Substitutions in a nanobody against a Verrucomicrobiota protein

The target is a 3-keto-disaccharide hydrolase domain-containing protein from Verrucomicrobiota.

Target sequence: MRTRLSALLLGLATLGAADAPKTLSEAPATLLAQTDKLVGADEMTKGSPALAWKIAKGRWERTTLGTSGAELPADKNNAVIRLPVKLESFVLAFDVRLDGAASLAFTINNAKEQLARVIIAPTHVSLRRDDYDGNGPEKAFTLFTQPMSIDAGTWHTVVFEMVGDTVVLTVDGKISGWGSEPAYAKEIRANPGFHIDGTFATVRNVRLWTAKAEPKPTWAEKKGALPRPLEKPRK

Starting nanobody, numbered sequentially along the chain: DVQLQASGGGSVQAGGSLRLSCVASQNIGNLLYMGWYRQVPGSQRERVALIFADVKYYAGSVEGRFTISRDNAKNSIYLQMNNLKPEDSAVYYCRAFGDSVYWGQGTQVTVSS

Computed backbone of the complex, before any changes:
């Protein structure tokens, strides 16, 4: 299995300038997940091989820089694109550039509802548990948030990890947060996707790996060095 | 490297019209996202209108009065501003998004009552 990363590297040239993304075959650094098999990779650029993305809402356009999305005025809702796959433990990585959108979110669903999301906004990044039980008693709440400035036209790297009941967000290799939700261990994971609020944002270099069911041996130590997750409000 | 030059500002009475132009130094056919912003002294620049591929977006305060358009053959975008109001007075800037973010120099619009 680990030899597949080596086989994928055979077709790749050197990396570009300092801000260029790493090759799509190279697994990202992780805090929680033991990265396993490459499931899929997509530069998201015009002319590059595409994964089987499905547009649910909005206008989406593959460009030389990546795939740009914007709300359509008539939809009165976020632009949405999803990859119709089922997952267990996994790692997903991508680059994002905000160019006027109020946010880009990465989402992961169960069979019906969103489980968790990463939010990238001009003023902050965050990791959120969604209302995964629909009309049940659970409500969405923020697990981690970090104020930071994300200027239009700048690229940021995002790594999302989900193993058992735990999720980890890392932005730009240095801003990390985590949370746990016991119910996550019981949920299927499906249809990773992007939601864009407004006009517009661009994603590129989407990469998806499976991960082993066991966390990295170093996770307990790394977790202790991260901010404590925010607690669900009691009501 | 893209240079943007905005023009067409001026003074007009309320209810009047102006047309702004923004000319790019290079081919804009590869620029998916271009738009108009405006700034009143003491405030941040606000987004007025955007064109993304063939889709147009407007701030609520100008919808129905302003129209953005694009002419790739002339490397230009335009803002037709009708039924102008004193609160539309500002410096107007064009903006383009490519491998970097580009701003034009501003053009002043002044609407008198």
């Amino acid at each position: 299995m680990r030899t597949r990363l080596s086989a994928l590297l055979l077709g790749l040239a050197t990396l570009g300038a300092a801000d260029a993304p790493k090759t799509l075959s190279e697994a990202p650094a992780t805090l929680l997940a033991q990265t396993d098999k490459l499931v899929g990779a997509d530069e998201m650029t015009k002319g590059s091989p595409a994964l089987a993305w499905k547009i649910a809402k909005g206008r989406w356009e593959r460009t030389t820089l990546g795939t740009s999305g914007a709300e359509l005025p008539a939809d009165k809702n976020n632009a949405v694109i999803r990859l119709p796959v089922k997952l267990e433990s996994f790692v997903l990585a991508f680059d994002v550039r905000l160019d006027g959108a109020a946010s880009l979110a990465f989402t992961i669903n169960n069979a019906k509802e969103q489980l968790a999301r990463v939010i990238i906004a001009p003023t902050h990044v965050s990791l959120r548990r969604d209302d995964y039980d629909g009309n049940g008693p659970e409500k969405a709440f923020t697990l981690f948030t970090q104020p930071m400035s994300i200027d239009a036209g700048t690229w940021h790297t995002v790594v999302f990890e989900m193993v058992g009941d735990t999720v980890v967000l890392t932005v730009d290799g240095k801003i990390s947060g985590w949370g746990s939700e016991p119910a996550y261990a019981k949920e299927i994971r499906a249809n990773p996707g992007f939601h864009i609020d407004g006009t517009f944002a661009t994603v590129r270099n989407v990469r998806l790996w499976t991960a082993k069911a066991e966390p990295k041996p170093t996770w307990a130590e790394k977790k202790g060095a991260l901010p404590r997750p925010l607690e669900k409000p009691r009501k | 490297d893209v240079q943007l030059q905005a023009s067409g500002g001026g003074s007009v009475q309320a209810g009047g019209s102006l047309r702004l132009s923004c000319v790019a130094s290079q081919n804009i056919g590869n620029l998916l996202y271009m738009g108009w912003y405006r700034q009143v002294p003491g405030s941040q620049r606000e987004r007025v209108a955007l064109i993304f591929a063939d889709v147009k977006y407007y701030a609520g305060s100008v919808e129905g009065r302003f129209t953005i358009s694009r002419d790739n053959a002339k490397n230009s975008i335009y803002l037709q501003m009708n039924n102008l109001k004193p609160e539309d007075s500002a410096v107007y800037y064009c903006r383009a998004f490519g491998d970097s973010v580009y701003w034009g120099q501003g053009t002043q619009v002044t609407v008198s009552s």

All structures here are models, and every change in binding is a computed estimate that no experiment has checked.

We begin with two substitutions in the binder: isoleucine in place of Leu32 in CDR1, and arginine in place of Phe97 in CDR3. Leu32 rests against target Thr63, and Phe97 against target Asp99 and Phe200. Predicted affinity increases, and this design becomes the template, the best so far, on which we build. Ile32 still meets Thr63, while the new arginine forms a salt bridge with target Asp99, despite lying near the target's own Arg97. Binder Tyr33 also gains a hydrogen bond to that aspartate, although binder Arg47 and Gly98 lose hydrogen bonds. Pairing the acid with a positive charge probably helps, but we cannot separate the two substitutions.

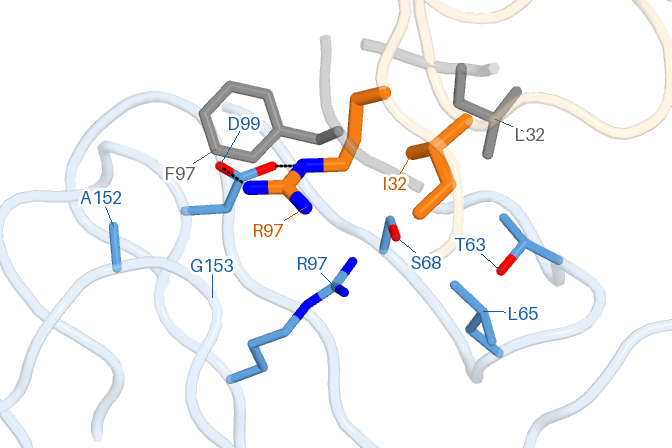
Arginine in place of Phe97 and isoleucine in place of Leu32, with old side chains gray, new ones orange, and target residues including Thr63, Arg97 and Asp99 blue. Here and below, any dashes link polar atoms that lie close in one sampled model; the text counts only contacts that most of the models share.

Next come phenylalanine in place of Tyr33 in CDR1 and threonine in place of Phe52 in CDR2. Tyr33 hydrogen-bonds to target Asp99 and leans on Phe200, while Phe52 covers target Arg59, Glu61, Ser68, Ala70 and Phe200. Predicted binding is far weaker, so we keep the template. The variant has no reliable placement on the target. A small threonine probably cannot fill the space of the ring, and the tyrosine hydroxyl disappears at the same time.

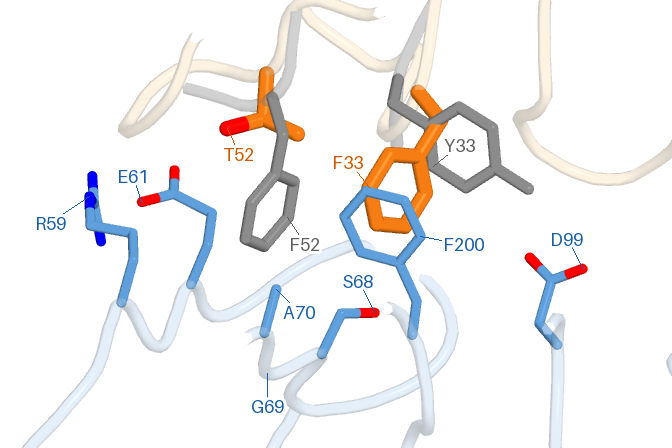
Threonine in place of Phe52 and phenylalanine in place of Tyr33, overlaid on the template's pose near target Arg59, Glu61, Asp99 and Phe200.

This round puts tryptophan in place of Gly29 in CDR1, with histidine in place of Leu50 and tyrosine in place of Asp54 in CDR2. Gly29 grazes target Lys46, Leu50 sits against target Phe200, and Asp54 forms a salt bridge with target Arg59. The set is predicted to impair binding severely and is dropped. With no dependable model of the complex, we can only suspect the lost charge pair, the polar group beside Phe200 or the added bulk.

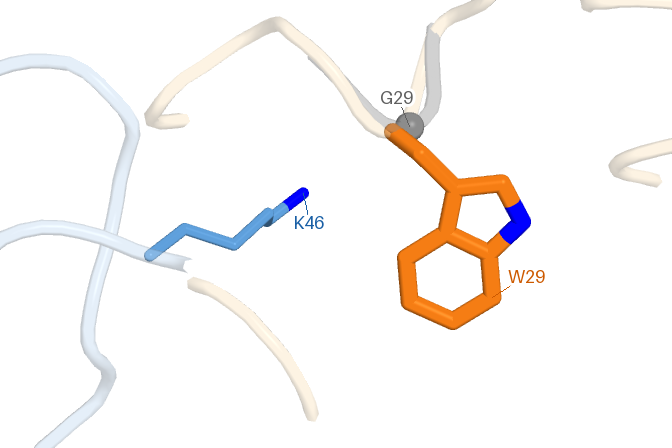
Tryptophan in place of Gly29, overlaid on the template's pose beside target Lys46.

Now we take phenylalanine in place of Tyr33 alone, keeping the ring that meets target Phe200 and removing the hydroxyl that bonds to target Asp99. Predicted affinity decreases sharply, and the template stands. No convincing binding position emerges. This particular template seems to depend on the hydroxyl, perhaps because its hydrogen bond helps seat the binder.

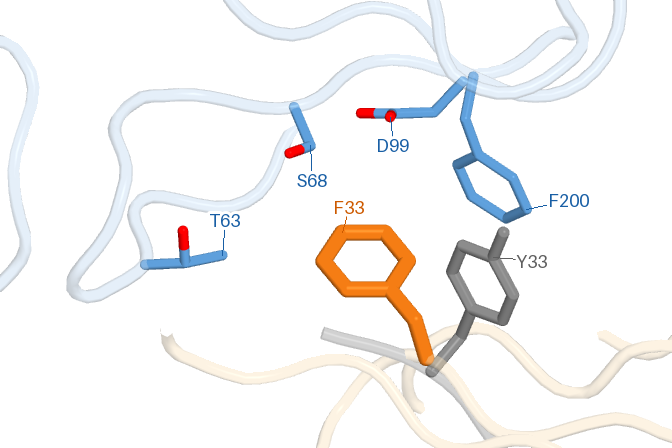
Phenylalanine in place of Tyr33, with target Thr63, Ser68, Asp99 and Phe200.

Consider histidine in place of Asn30 in CDR1, with valine in place of Ala53 in CDR2. Asn30 has no lasting contact, and Ala53 only brushes target Arg59 and Glu61. This is a poorer predicted binder, and we set it aside. Val53 presses more fully on those same residues, His30 just reaches target Thr64, and the CDR3 backbone gains hydrogen bonds to target Arg97. But binder Tyr33 loses its hold on target Asp99, which may outweigh the gains.

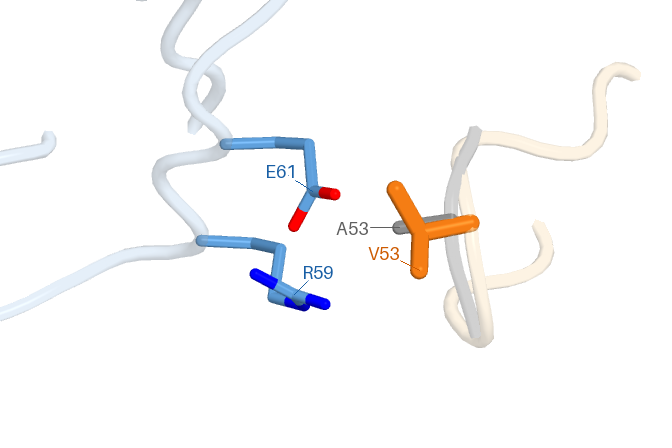
Valine in place of Ala53, with target Arg59 and Glu61.

The next round combines tyrosine in place of Phe52, asparagine in place of Asp54, and glutamate in place of the binder's Asp99 in CDR3. Phe52 occupies the patch around target Ser68 and Ala70, Asp54 pairs with target Arg59, and binder Asp99 touches target Leu65. Predicted binding is much weaker, and nothing is kept. The binder sits differently, with Tyr52 against target His124, Thr145 and Pro147, Glu99 against target Ala140, and Asn54 without a steady partner. The added hydroxyl or the missing charge may disfavor the original site.

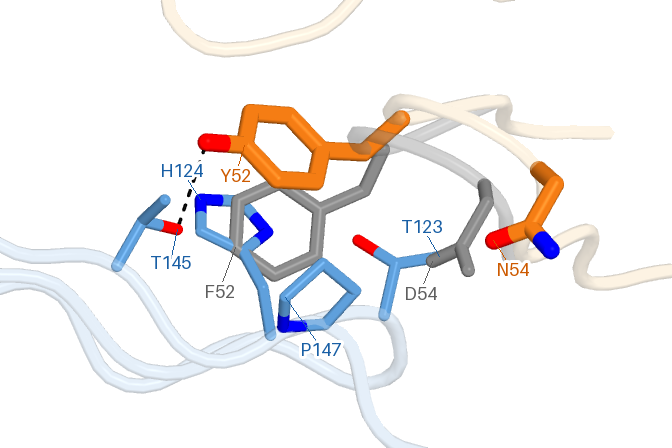
Tyrosine in place of Phe52 and asparagine in place of Asp54, with the template overlaid on the variant's pose near target His124, Thr145 and Pro147.

We turn to aspartate in place of Tyr33 and tryptophan in place of Phe52. Both old rings touch target Phe200, and Tyr33 also bonds to target Asp99. The result is a far poorer predicted binder, leaving the template unchanged. Its position on the target is too uncertain to read contacts from. Plausibly, Asp33 gives up ring packing and brings a negative charge toward the target's aspartate, while tryptophan may be too large for its patch.

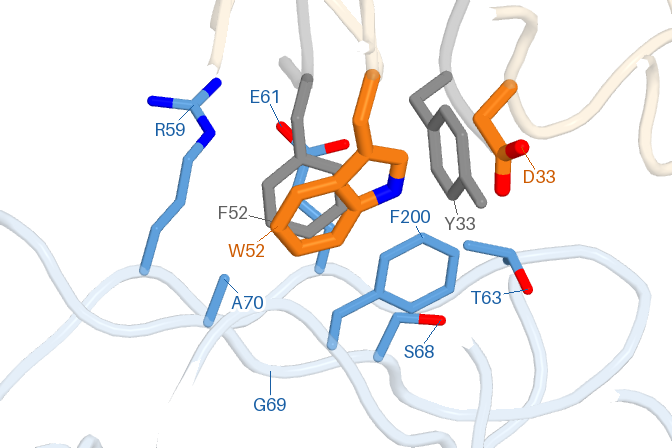
Tryptophan in place of Phe52 and aspartate in place of Tyr33, with target residues including Arg59, Glu61, Ser68 and Phe200.

Here we have proline in place of Val55 in CDR2 and lysine in place of binder Arg97. The valine lies against target Arg59, Leu72 and Pro73, and the arginine pairs with target Asp99. Predicted affinity decreases, so neither is retained. The binding arrangement changes, bringing Pro55 to target His124 and Lys97 to a hydrogen bond with target Asn78, near the positive Arg117. Proline may constrain the loop, or lysine may not reproduce the geometry of arginine's broad, flat tip.

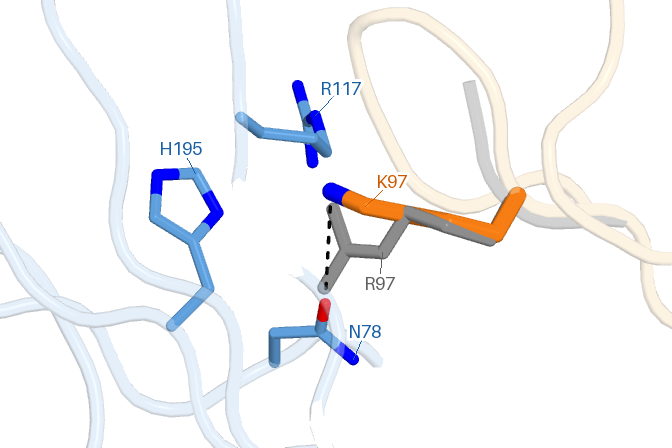
Lysine in place of binder Arg97, with the template overlaid on the variant's pose near target Asn78, Arg117 and His195.

Next is aspartate in place of Gly29, which lightly touches target Lys46. Predicted binding is essentially unchanged, and the template keeps its glycine. Asp29 also makes only glancing contact with the lysine. Opposite charges are close, but no salt bridge forms, which may be why little happens.

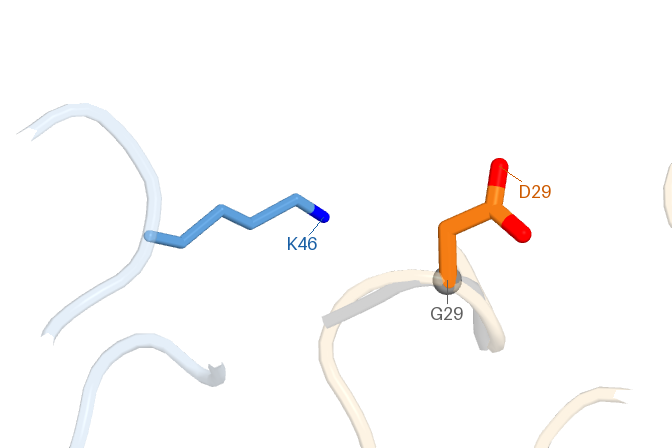
Aspartate in place of Gly29, with target Lys46.

This round places tryptophan in place of both Phe52 and Ala53. Phe52 spans the patch between target Arg59 and Phe200, and Ala53 skims target Arg59 and Glu61. The pair is predicted to impair binding greatly and is discarded. Yet Trp52 keeps the old contacts and adds target Gly69, Trp53 lies against Arg59 and Glu61, and binder Arg95 gains a salt bridge to target Asp99. Binder Val55 does leave target Pro73. Crowding is possible, but the contacts do not explain so large a loss.

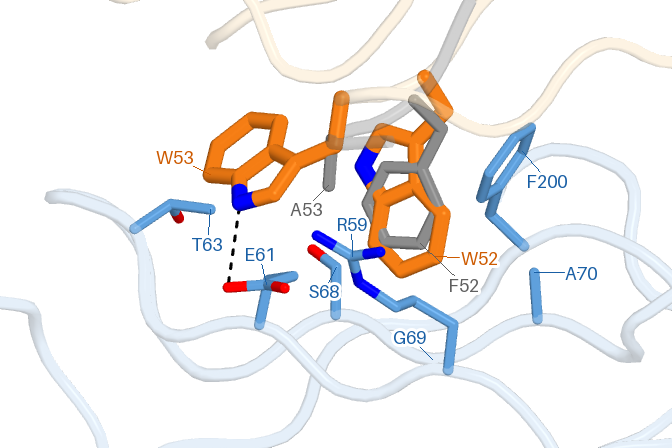
Tryptophan in place of both Phe52 and Ala53, with target residues including Arg59, Glu61, Gly69 and Phe200.

Now take glutamate in place of binder Asp99 by itself, where the aspartate rests on target Leu65. Predicted binding is stronger, and this becomes the template. Glu99 keeps the leucine contact and adds a hydrogen bond from its backbone to target Arg97. The charge is the same, so the longer side chain probably lets the loop settle more favorably. Its earlier companions, Tyr52 and Asn54, now look the likelier cause of that round's decline.

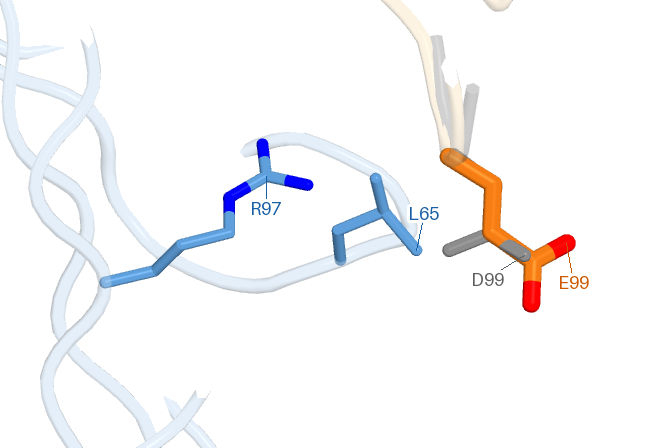
Glutamate in place of binder Asp99, with target Leu65 and Arg97.

We move to lysine in place of Tyr57 in CDR2 and serine in place of binder Arg97. Tyr57 hydrogen-bonds to the backbone of target Glu71 and lies against Pro73 and Thr199, while the arginine bridges to target Asp99. Predicted affinity decreases steeply, and we stay with the template. The model cannot place this variant with any assurance. Removing an aromatic contact and a charge pair together likely loosens both loops, though their shares are unknown.

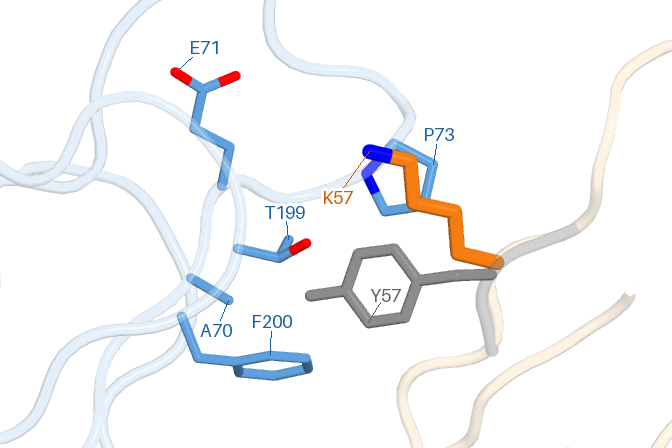
Lysine in place of Tyr57, overlaid on the template's pose near target Glu71, Pro73, Thr199 and Phe200.

The following round has aspartate in place of Gly29, phenylalanine in place of binder Arg97, and aspartate in place of Glu99. Gly29 grazes target Lys46, the arginine pairs with target Asp99, and Glu99 meets target Leu65 and Arg97. This is a much poorer predicted binder and goes no further. Phe97 lies against target Arg97, Asp99 and Gly153 but cannot form a salt bridge. The backbone hydrogen bond from binder position 99 goes too, as does Val55's contact with target Pro73. Since Asp29 alone made little difference, the two CDR3 reversions are the likely cause.

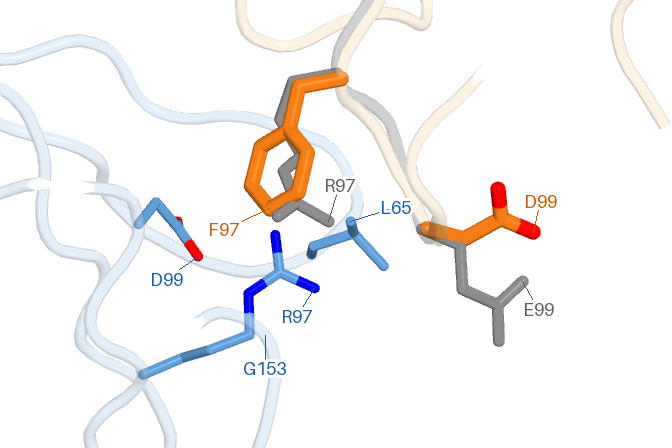
Phenylalanine in place of binder Arg97 and aspartate in place of Glu99, with target Leu65, Arg97, Asp99 and Gly153.

Next we combine aspartate in place of Gly29, phenylalanine in place of Tyr33, and aspartate in place of Val101 in CDR3. Gly29 brushes target Lys46, Tyr33 engages target Asp99 and Phe200, and Val101 has no persistent contact. Together they are predicted to improve binding, and all three enter the template. Phe33 keeps Phe200 but lets go of Asp99, Asp29 still only skims Lys46, and Asp101 finds no steady partner. Binder Asn30 now meets target Thr64, Ile32 shifts from target Thr63 to Leu65, and Tyr57 reaches target Phe200.

Recall that Phe33 alone was very damaging in the earlier template. The hydroxyl appears dispensable once Glu99, Asp29 and Asp101 are present, perhaps because CDR1 sits differently, but the contacts do not reveal which residue makes the difference.

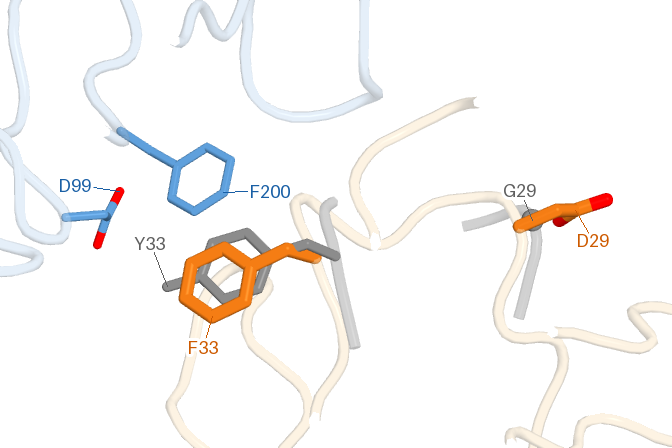
Phenylalanine in place of Tyr33 and aspartate in place of Gly29, with target Asp99 and Phe200.

Now come phenylalanine in place of Leu31 in CDR1 and alanine in place of Lys56 in CDR2. Leu31 scarcely reaches target Thr63, and Lys56 just brushes target Pro73. Predicted affinity increases, and both are kept. The new side chains remain equally peripheral, but binder Asp29 now forms a salt bridge with target Lys46, while Arg47 in the binder's framework loses its hydrogen bond to target Thr199. The benefit may be indirect, through loop positioning, and neither substitution can take the credit alone.

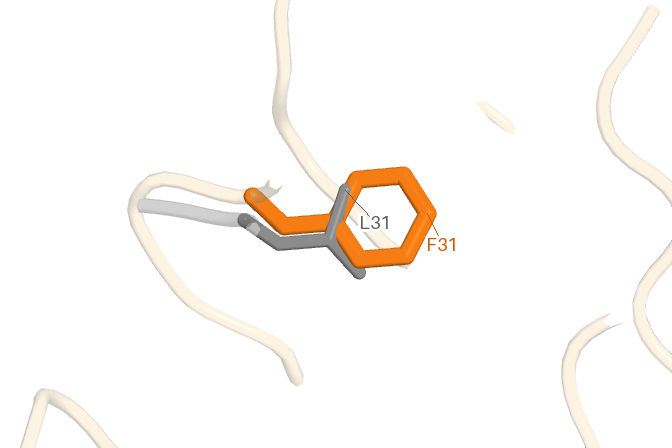
Phenylalanine in place of Leu31, with no target residue near enough to be drawn.

That design is the best overall, with a confidently modeled interface and far stronger predicted binding than the start. It carries Asp29, Phe31, Ile32, Phe33, Ala56, Arg97, Glu99 and Asp101.

Final sequence: DVQLQASGGGSVQAGGSLRLSCVASQNIDNFIFMGWYRQVPGSQRERVALIFADVAYYAGSVEGRFTISRDNAKNSIYLQMNNLKPEDSAVYYCRARGESDYWGQGTQVTVSS

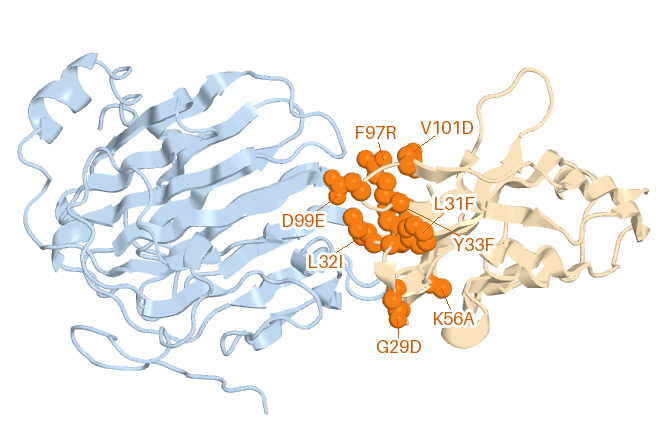
The whole final complex, with the target pale blue, the binder pale orange, and side chains that differ from the start as orange spheres.

So what does this target want? The predictions favor a nonpolar cluster around target Phe200, supplied by binder Phe33, Leu50, Phe52 and Tyr57. Phe52 also covers the neighboring strands, and Tyr57 hydrogen-bonds to the backbone of target Glu71. To either side, aliphatic residues suit the surface, with binder Ile32 on target Leu65 and Val55 on target Leu72 and Pro73.

Around that cluster, the predictions favor complementary charges: binder Asp54 with target Arg59, binder Arg97 with target Asp99, and binder Asp29 with target Lys46, though Asp29 brings no gain alone. At binder position 99 they prefer glutamate to aspartate, the one improvement traced to a single substitution.

They disfavor designs that replace Phe52, enlarge Ala53, neutralize Asp54, or give up Leu50, Val55, Tyr57 or the binder's Arg97, with the caution that all these changes came in combinations. At position 33 they favor an aromatic ring, and whether it needs a hydroxyl depends on the rest of the binder.